The binder covers a mostly helical surface on the Toprim domain of recombination protein RecR from Endomicrobium trichonymphae. Isoleucine and leucine side chains form a nonpolar patch there, with lysines, aspartates and a tyrosine nearby. The binder is a helical minibinder of 64 residues. All structures and outcomes described here are computational predictions, not laboratory measurements.

Target sequence: NIVCVVETPQDLIAVSKVEDYKGLYFVLGGALSPLDAVGPDDIRIDKLIKRLKRDSINEVIIATDADSKGEITAVYLADIIKILGIKVTRLGYGLP

Starting binder sequence: MSEALELAAFILERASAYLRRKFGNGLAEAYRLERETREAIENGDEERAFRAYILLLREIIANQ

Folding the sequences together gives this model.
Amino acid sequence: NIVCVVETPQDLIAVSKVEDYKGLYFVLGGALSPLDAVGPDDIRIDKLIKRLKRDSINEVIIATDADSKGEITAVYLADIIKILGIKVTRLGYGLP
Amino acid sequence: MSEALELAAFILERASAYLRRKFGNGLAEAYRLERETREAIENGDEERAFRAYILLLREIIANQ
Repeated sequence: NIVCVVETPQDLIAVSKVEDYKGLYFVLGGALSPLDAVGPDDIRIDKLIKRLKRDSINEVIIATDADSKGEITAVYLADIIKILGIKVTRLGYGLP
Repeated sequence: MSEALELAAFILERASAYLRRKFGNGLAEAYRLERETREAIENGDEERAFRAYILLLREIIANQ
């Protein structure tokens, strides 16, 4: 099973219109600001991991589209998902 | 065991394996947080377990 992670419901709509992906989505919530410079306090991460465990997800597509802080958030989530031993791919992420 | 504690155990198991594979015995603070997470789970302390595994994940990430 595969899940595509987006930040907001608006992002879900935008990605669904551009990509041919027809699988599951997970919305992190509108407030990823807890992942600021103090360190990530991602209170949504437990809900994401619960979904990954419950639905036996073996691949996560990260489709967060954001400013520099949003990119840091995406990298942080990818690192967590790797630590859990789950395949992670970043959609449309052409950063240097 | 509650659903929250089952999640903590799932995270701990995977993070512990990753920690040993990637760092061996080199991250003392991560091993302290691993023990704290395990103790919180054993005591049924959902909030302590949550805080501890979040910090464990952060510690691992910060040292990659």

On binder helix 1, Leu7, Phe10 and Ile11 gather around target Ile49, Glu3 forms a salt bridge with target Lys50, and Arg14 hydrogen-bonds to the backbone of target Leu84. Binder Tyr18 meets target Ile83, as do Leu57, Ile60 and Ile61 of binder helix 3. Each variant is made from, and compared with, the best design so far, called the baseline.

## Variant 1: Position 57

For binding to the target, p.Leu57Met is predicted to be very harmful. Binder Leu57 rests against target Ile83, whereas the variant has no reliable placement on the target. Methionine is also nonpolar, but unbranched and more flexible, which suggests that shape matters here as well as hydrophobicity. Leucine is retained.

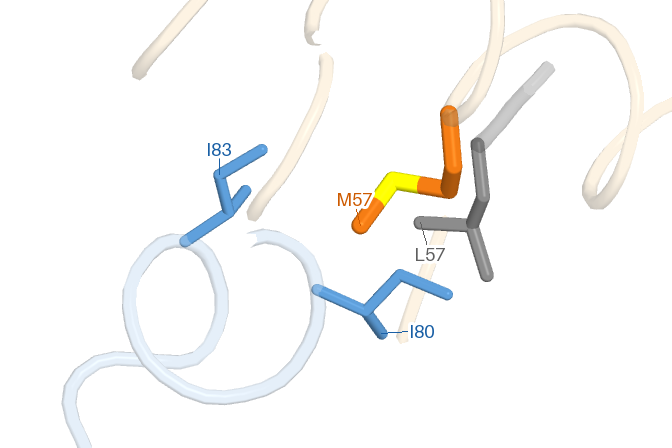
Substitution p.Leu57Met near target Ile80 and Ile83, with the old side chain in gray, the new one in orange and target residues in blue. In every panel, a dashed line is a polar contact in that particular model; some don't hold up in repeat predictions, and the text doesn't count them.

## Variant 2: Position 58

As a result of p.Arg58Ile, predicted affinity decreases sharply. Binder Arg58 only grazes target Tyr76, yet without it the binding arrangement becomes uncertain. So slight a contact does not explain the loss, although removing a positive charge near target Asp41 may contribute. Arginine stays.

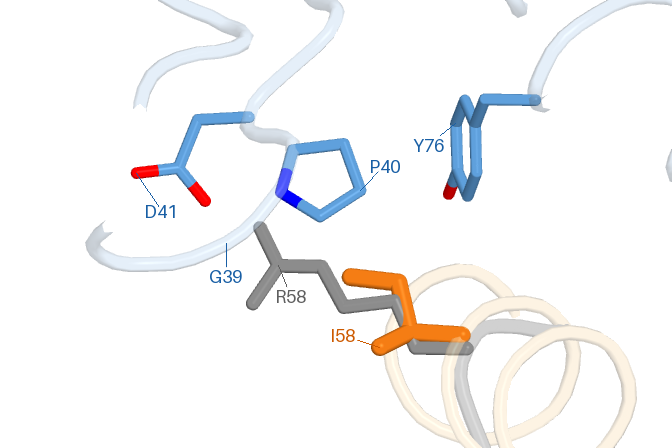
Substitution p.Arg58Ile, overlaid on the baseline pose, with target Pro40, Asp41 and Tyr76.

## Variant 3: Positions 6 and 58

Note that p.Glu6Tyr with p.Arg58Lys is expected to weaken the complex greatly. Binder Glu6 and Arg58 brush target Lys53 and Tyr76, respectively, and the variant yields no dependable complex. Lysine preserves the charge at position 58, so either charge alone is insufficient there or the change at position 6 is costly. Neither substitution is kept.

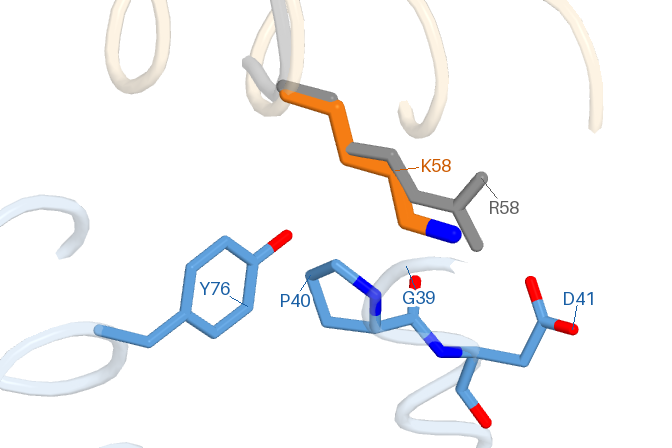
Substitution p.Arg58Lys, overlaid on the baseline pose, with target Pro40, Asp41 and Tyr76.

## Variant 4: Position 11

All told, the p.Ile11Trp variant is predicted to bind the target far more weakly. Binder Ile11 fits against target Ile49 and Leu84, matching one aliphatic surface to another. With tryptophan no clear docking emerges, probably because the indole ring is too large for the space. Isoleucine remains.

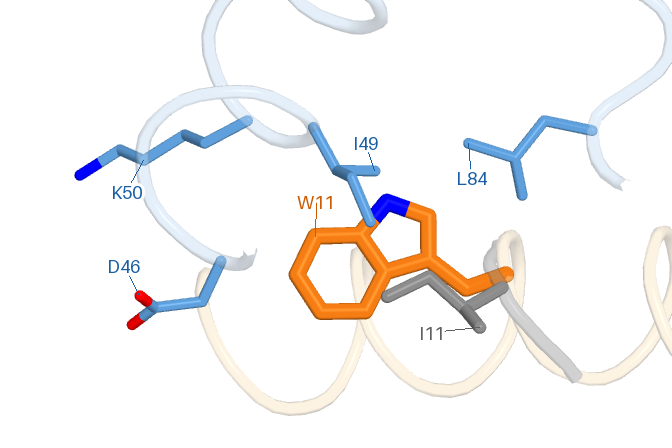
Substitution p.Ile11Trp, overlaid on the baseline pose, with target Ile49 and Leu84.

## Variant 5: Positions 57 and 64

The binder with p.Leu57Val and p.Gln64Asn falls far short of the baseline in predicted binding. Binder Leu57 contacts target Ile83, while the terminal Gln64 hardly reaches target Asp79. The variant cannot be placed with confidence and is dropped. Valine may be too short to reach the nonpolar patch, but the effects of the two substitutions are not separated.

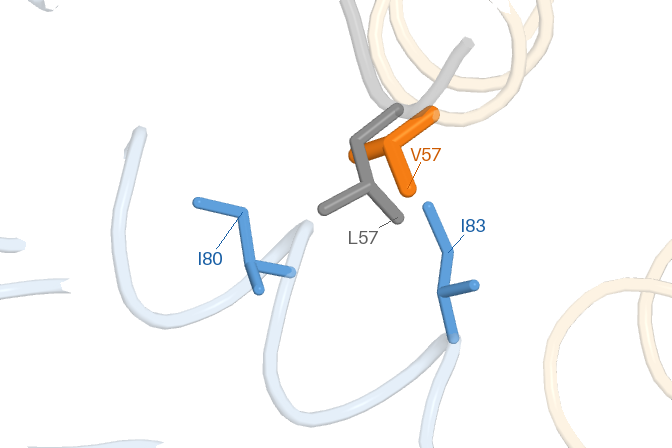
Substitution p.Leu57Val beside target Ile80 and Ile83.

## Variant 6: Position 53

For binding to the target, p.Tyr53His is computed to be strongly detrimental. Binder Tyr53, on helix 3, makes only glancing contact with target Asp46, but the smaller histidine ring leaves the complex poorly defined. The contacts do not account for so large an effect. Tyrosine is retained.

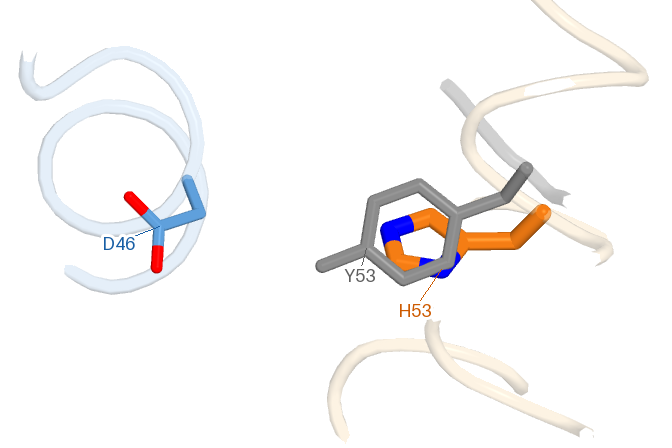
Substitution p.Tyr53His beside target Asp46.

## Variant 7: Positions 7 and 60

As a result of p.Leu7Tyr and p.Ile60Met, modelled affinity drops steeply. Binder Leu7 lies against target Asp46, Ile49 and Lys50, and binder Ile60 against target Ile83. No trustworthy contacts can be assigned to their replacements. A tyrosine ring might crowd the target helix, although this pair cannot show which substitution is responsible. The baseline is unchanged.

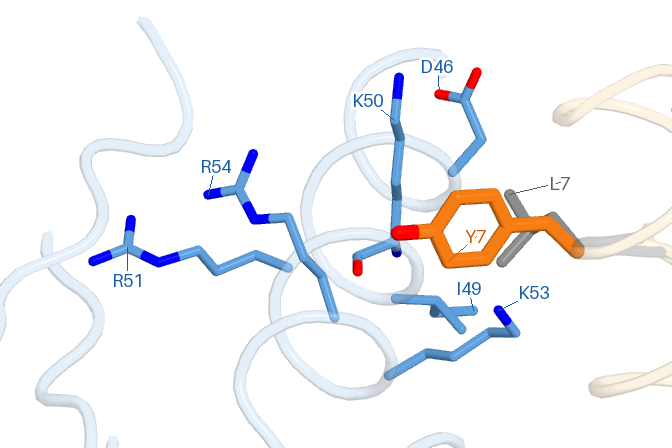
Substitution p.Leu7Tyr, overlaid on the baseline pose, with target Asp46, Ile49, Lys50 and Lys53.

## Variant 8: Position 10

Note that p.Phe10Met is expected to make the complex much weaker. Binder Phe10 leans on target Ile49 and Lys53, and with methionine the binder finds no convincing position. A flat ring plausibly covers the isoleucine and the hydrocarbon stem of the lysine better than a thin, flexible chain can. The substitution is discarded.

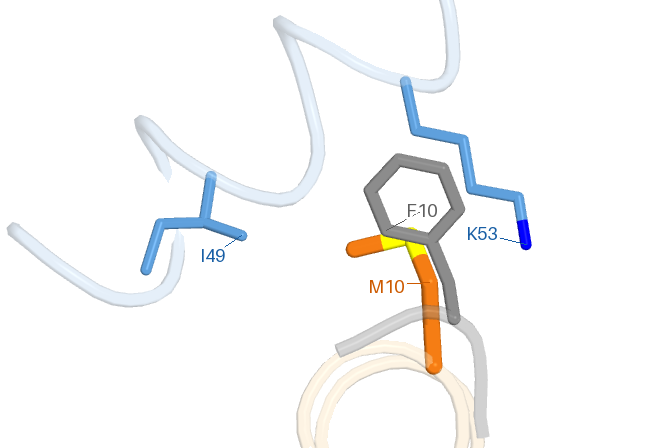
Substitution p.Phe10Met beside target Ile49 and Lys53.

## Variant 9: Position 18

All told, the p.Tyr18Phe variant is predicted to bind the target more strongly. Binder Tyr18 contacts target Ile83, and Phe18 keeps that contact while also reaching target Lys82. Removing the hydroxyl may let the ring settle differently against the end of this target helix. This variant becomes the baseline.

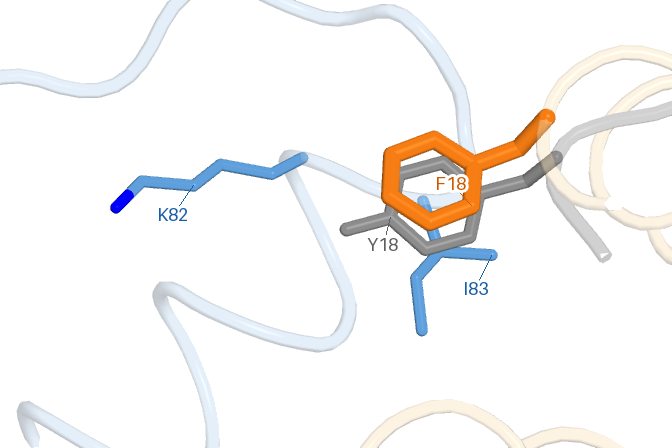
Substitution p.Tyr18Phe beside target Lys82 and Ile83.

## Variant 10: Positions 10 and 60

The binder with p.Phe10Trp and p.Ile60Ser is predicted to underperform the baseline by a wide margin. Binder Phe10 covers target Ile49 and Lys53, and binder Ile60 meets target Ile83, but the variant has no well-defined interface. Small, polar serine is a plausible cause, since it offers little to an isoleucine, though the larger ring could also contribute. The pair is not carried forward.

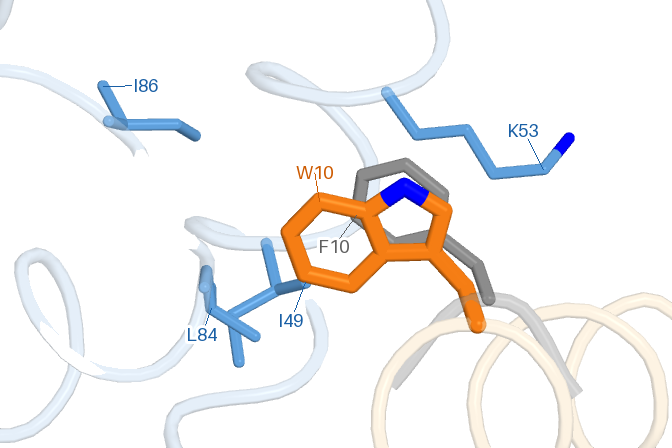
Substitution p.Phe10Trp, overlaid on the baseline pose, with target Ile49, Lys53, Leu84 and Ile86.

## Variant 11: Positions 54, 57 and 58

For binding to the target, the combination of p.Ile54Val, p.Leu57Trp and p.Arg58His is predicted to be very damaging. In the current baseline, binder Ile54 contacts target Ile45, binder Leu57 contacts target Ile83, and binder Arg58 forms a salt bridge with target Asp41. The variant docks unreliably and is rejected. Tryptophan may overfill its site, and histidine, short and mostly neutral, is unlikely to sustain the salt bridge.

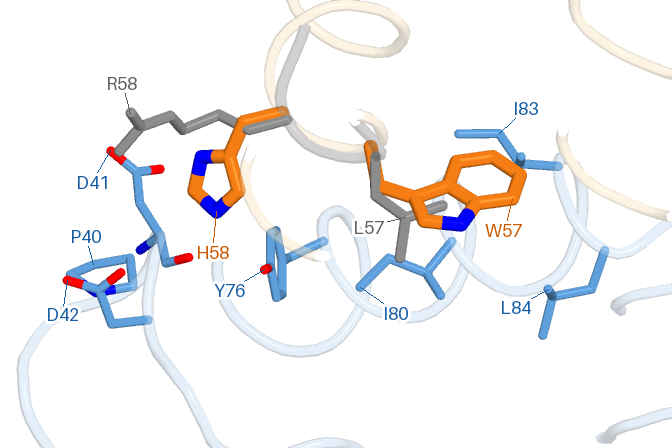
Substitutions p.Leu57Trp and p.Arg58His, overlaid on the baseline pose, with target Asp41, Tyr76, Ile80 and Ile83.

## Variant 12: Positions 18 and 60

As a result of p.Phe18Tyr and p.Ile60Met, predicted affinity increases. The restored binder Tyr18 touches both target Lys82 and Ile83, as phenylalanine does, and binder Met60 takes over the contact with Ile83. Elsewhere, binder Phe50 and Arg51 gain contact with target Val38, and binder Tyr53 hydrogen-bonds to target Asp46, which binder Leu7 no longer touches.

Both substitutions enter the baseline, which now differs from the starting design only by Met60. Methionine therefore appears preferable to isoleucine here, perhaps because its flexibility lets the helices seat differently. This also casts suspicion on p.Leu7Tyr in variant 7.

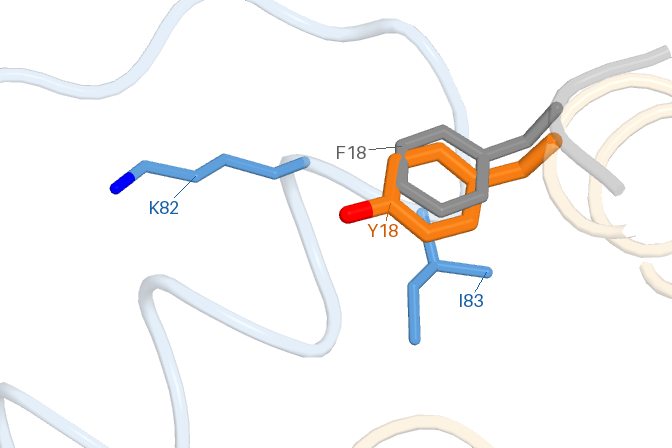
Substitution p.Phe18Tyr beside target Lys82 and Ile83.

## Variant 13: Positions 6, 14 and 60

Note that p.Glu6Asp, p.Arg14Phe and p.Met60Tyr together are expected to weaken the complex severely. Binder Glu6 skims target Lys53, while binder Arg14 and Met60 lie against target Leu84 and Ile83, respectively. The variant's placement is uncertain. Rigid rings may fit poorly where flexible chains meet the target helix, but no single substitution can be blamed. None is kept.

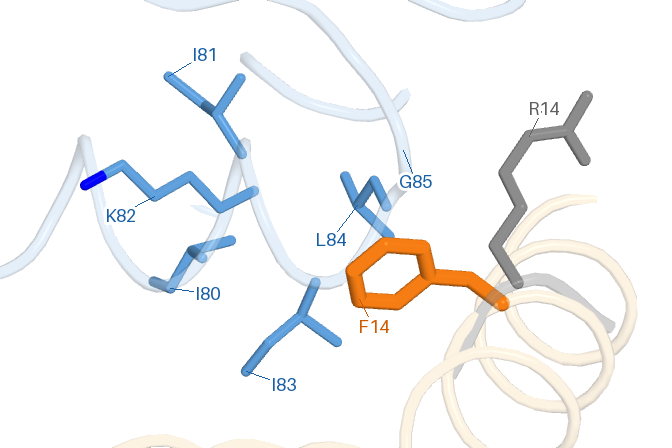
Substitution p.Arg14Phe, overlaid on the baseline pose, with target Lys82, Ile83, Leu84 and Gly85.

## Variant 14: Positions 7, 10 and 61

All told, the variant with p.Leu7Ile, p.Phe10Leu and p.Ile61Ala is computed to bind much more weakly. Binder Leu7 and Phe10 together cover target Ile49, Lys50 and Lys53, and binder Ile61 nestles among target Tyr76, Asp79, Ile80 and Ile83. No credible complex results, probably because nonpolar surface is trimmed from both binding helices at once. The baseline stands.

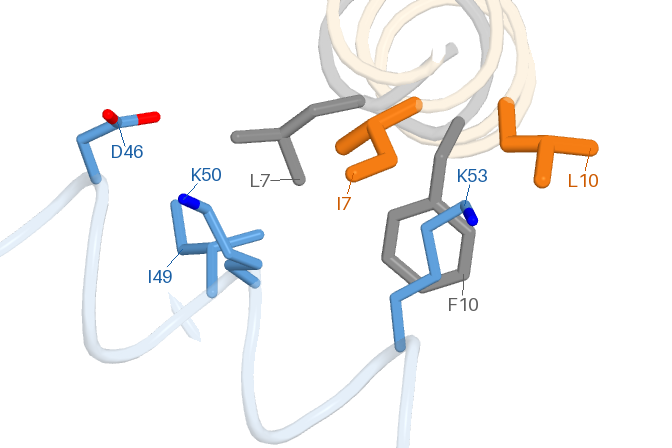
Substitutions p.Leu7Ile and p.Phe10Leu, overlaid on the baseline pose, with target Ile49, Lys50 and Lys53.

## Variant 15: Position 53

The binder with p.Tyr53His, now in the Met60 background, greatly underperforms the baseline in predicted binding. Here binder Tyr53 hydrogen-bonds to target Asp46, and histidine again leaves the docking unresolved. It may be too short to make that bond, but this is at most a partial explanation, since variant 6 suffers with no such bond to lose. Tyrosine stays.

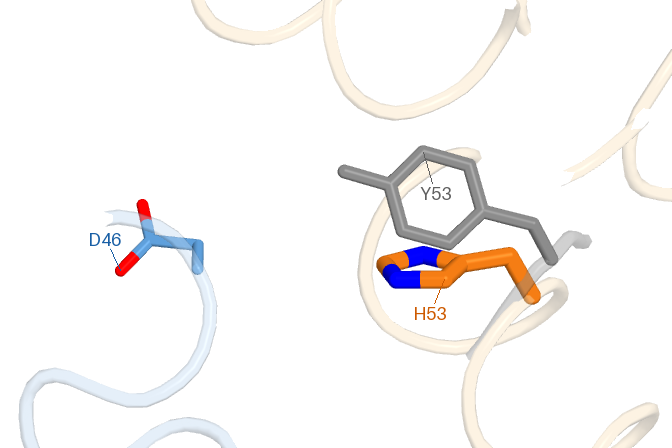
Substitution p.Tyr53His beside target Asp46.

## Variant 16: Positions 10, 54 and 64

For binding to the target, the combination of p.Phe10Trp, p.Ile54Thr and p.Gln64Asn is predicted to be beneficial. Binder Trp10 gives up target Ile49, keeps Lys53 and extends to Leu52, Leu84 and Ile86. Binder Thr54 has no persistent contact, whereas Ile54 touches target Asp42, and binder Asn64 preserves the hydrogen bond that Gln64 makes to target Asp79. Elsewhere, binder Leu7 gains target Lys53, binder Arg58 regains its salt bridge with target Asp41, and binder Phe50 leaves target Val38, Asp42 and Asp46.

The broad reach of the indole is an attractive explanation, although no variant isolates it. Its acceptance here suggests that Ser60 is the main liability in variant 10. All three substitutions join the baseline.

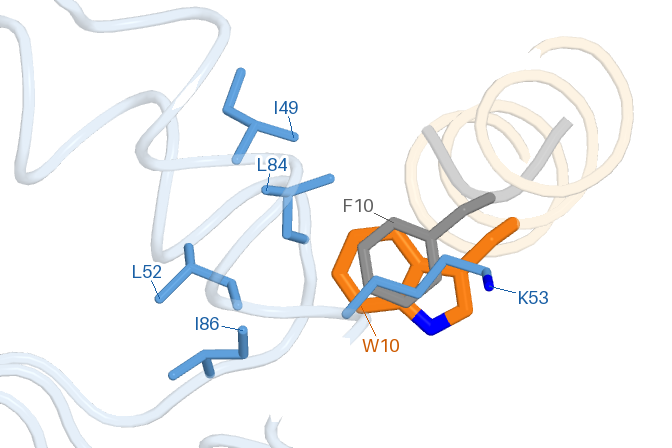
Substitution p.Phe10Trp among target Ile49, Leu52, Lys53, Leu84 and Ile86.

## Variant 17: Positions 7, 10 and 64

As a result of p.Leu7Ile, p.Trp10Leu and p.Asn64Gln, expected affinity falls sharply. Binder Leu7 lies along target Lys50 and Lys53, and binder Trp10 spans target Leu52 to Leu84 and Ile86, but the variant has no secure binding arrangement. Glutamine at position 64 bonds to target Asp79 in an earlier baseline, so the helix 1 changes are likelier causes. Leucine cannot cover the area of an indole, and isoleucine branches closer to the backbone than leucine does. None of the three is adopted.

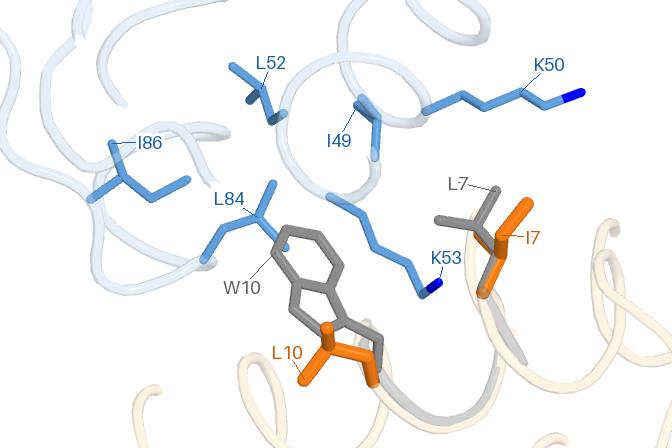
Substitutions p.Trp10Leu and p.Leu7Ile, overlaid on the baseline pose, with target Lys50, Leu52, Lys53, Leu84 and Ile86.

## What the target asks of a binder

The best design overall is variant 16, which is predicted to bind far better than the starting design and has a confidently modelled interface. Its net substitutions are p.Phe10Trp, p.Ile54Thr, p.Ile60Met and p.Gln64Asn.

Final binder sequence: MSEALELAAWILERASAYLRRKFGNGLAEAYRLERETREAIENGDEERAFRAYTLLLREMIANN

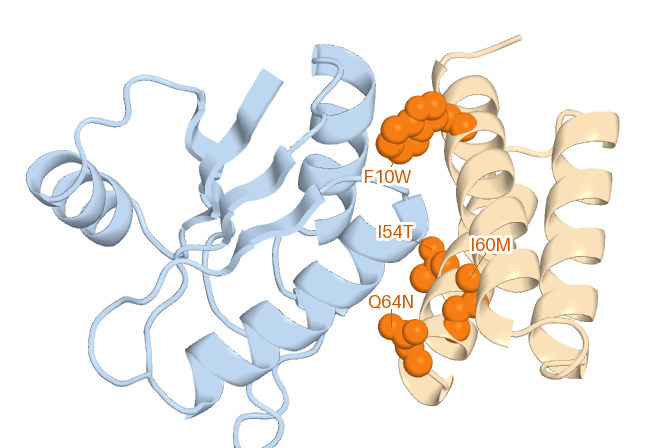
The final complex, with the target in pale blue, the binder in pale orange and side chains that differ from the start as orange spheres.

On binder helix 1, the predictions favor a large aromatic residue at position 10, where tryptophan reaches target Leu52, Lys53, Leu84 and Ile86. They also favor Leu7 along target Lys50 and Lys53, and a compact Ile11 against target Ile49 and Leu84. Binder Arg14 adds contact with target Leu84, and either tyrosine or phenylalanine at position 18 can cover target Lys82 and Ile83.

On binder helix 3, they favor leucine at position 57, methionine at 60 against target Ile83, and isoleucine at 61 against target Tyr76, Asp79 and Ile80. Polar partners serve the target's aspartates, with binder Arg58 pairing with Asp41 and a side-chain amide at position 64 bonding to Asp79. Binder Tyr53 is preferred to histidine, for reasons its contacts do not fully reveal.

The predictions disfavor tryptophan at binder position 11, methionine at 10 or 57, and isoleucine at 58. With less certainty, because the evidence comes from combined substitutions, they also argue against replacing Leu7, putting leucine at 10, placing serine or tyrosine at 60, and shortening Ile61. On this surface, hydrophobicity alone appears insufficient, and each side chain needs a size and shape suited to its site.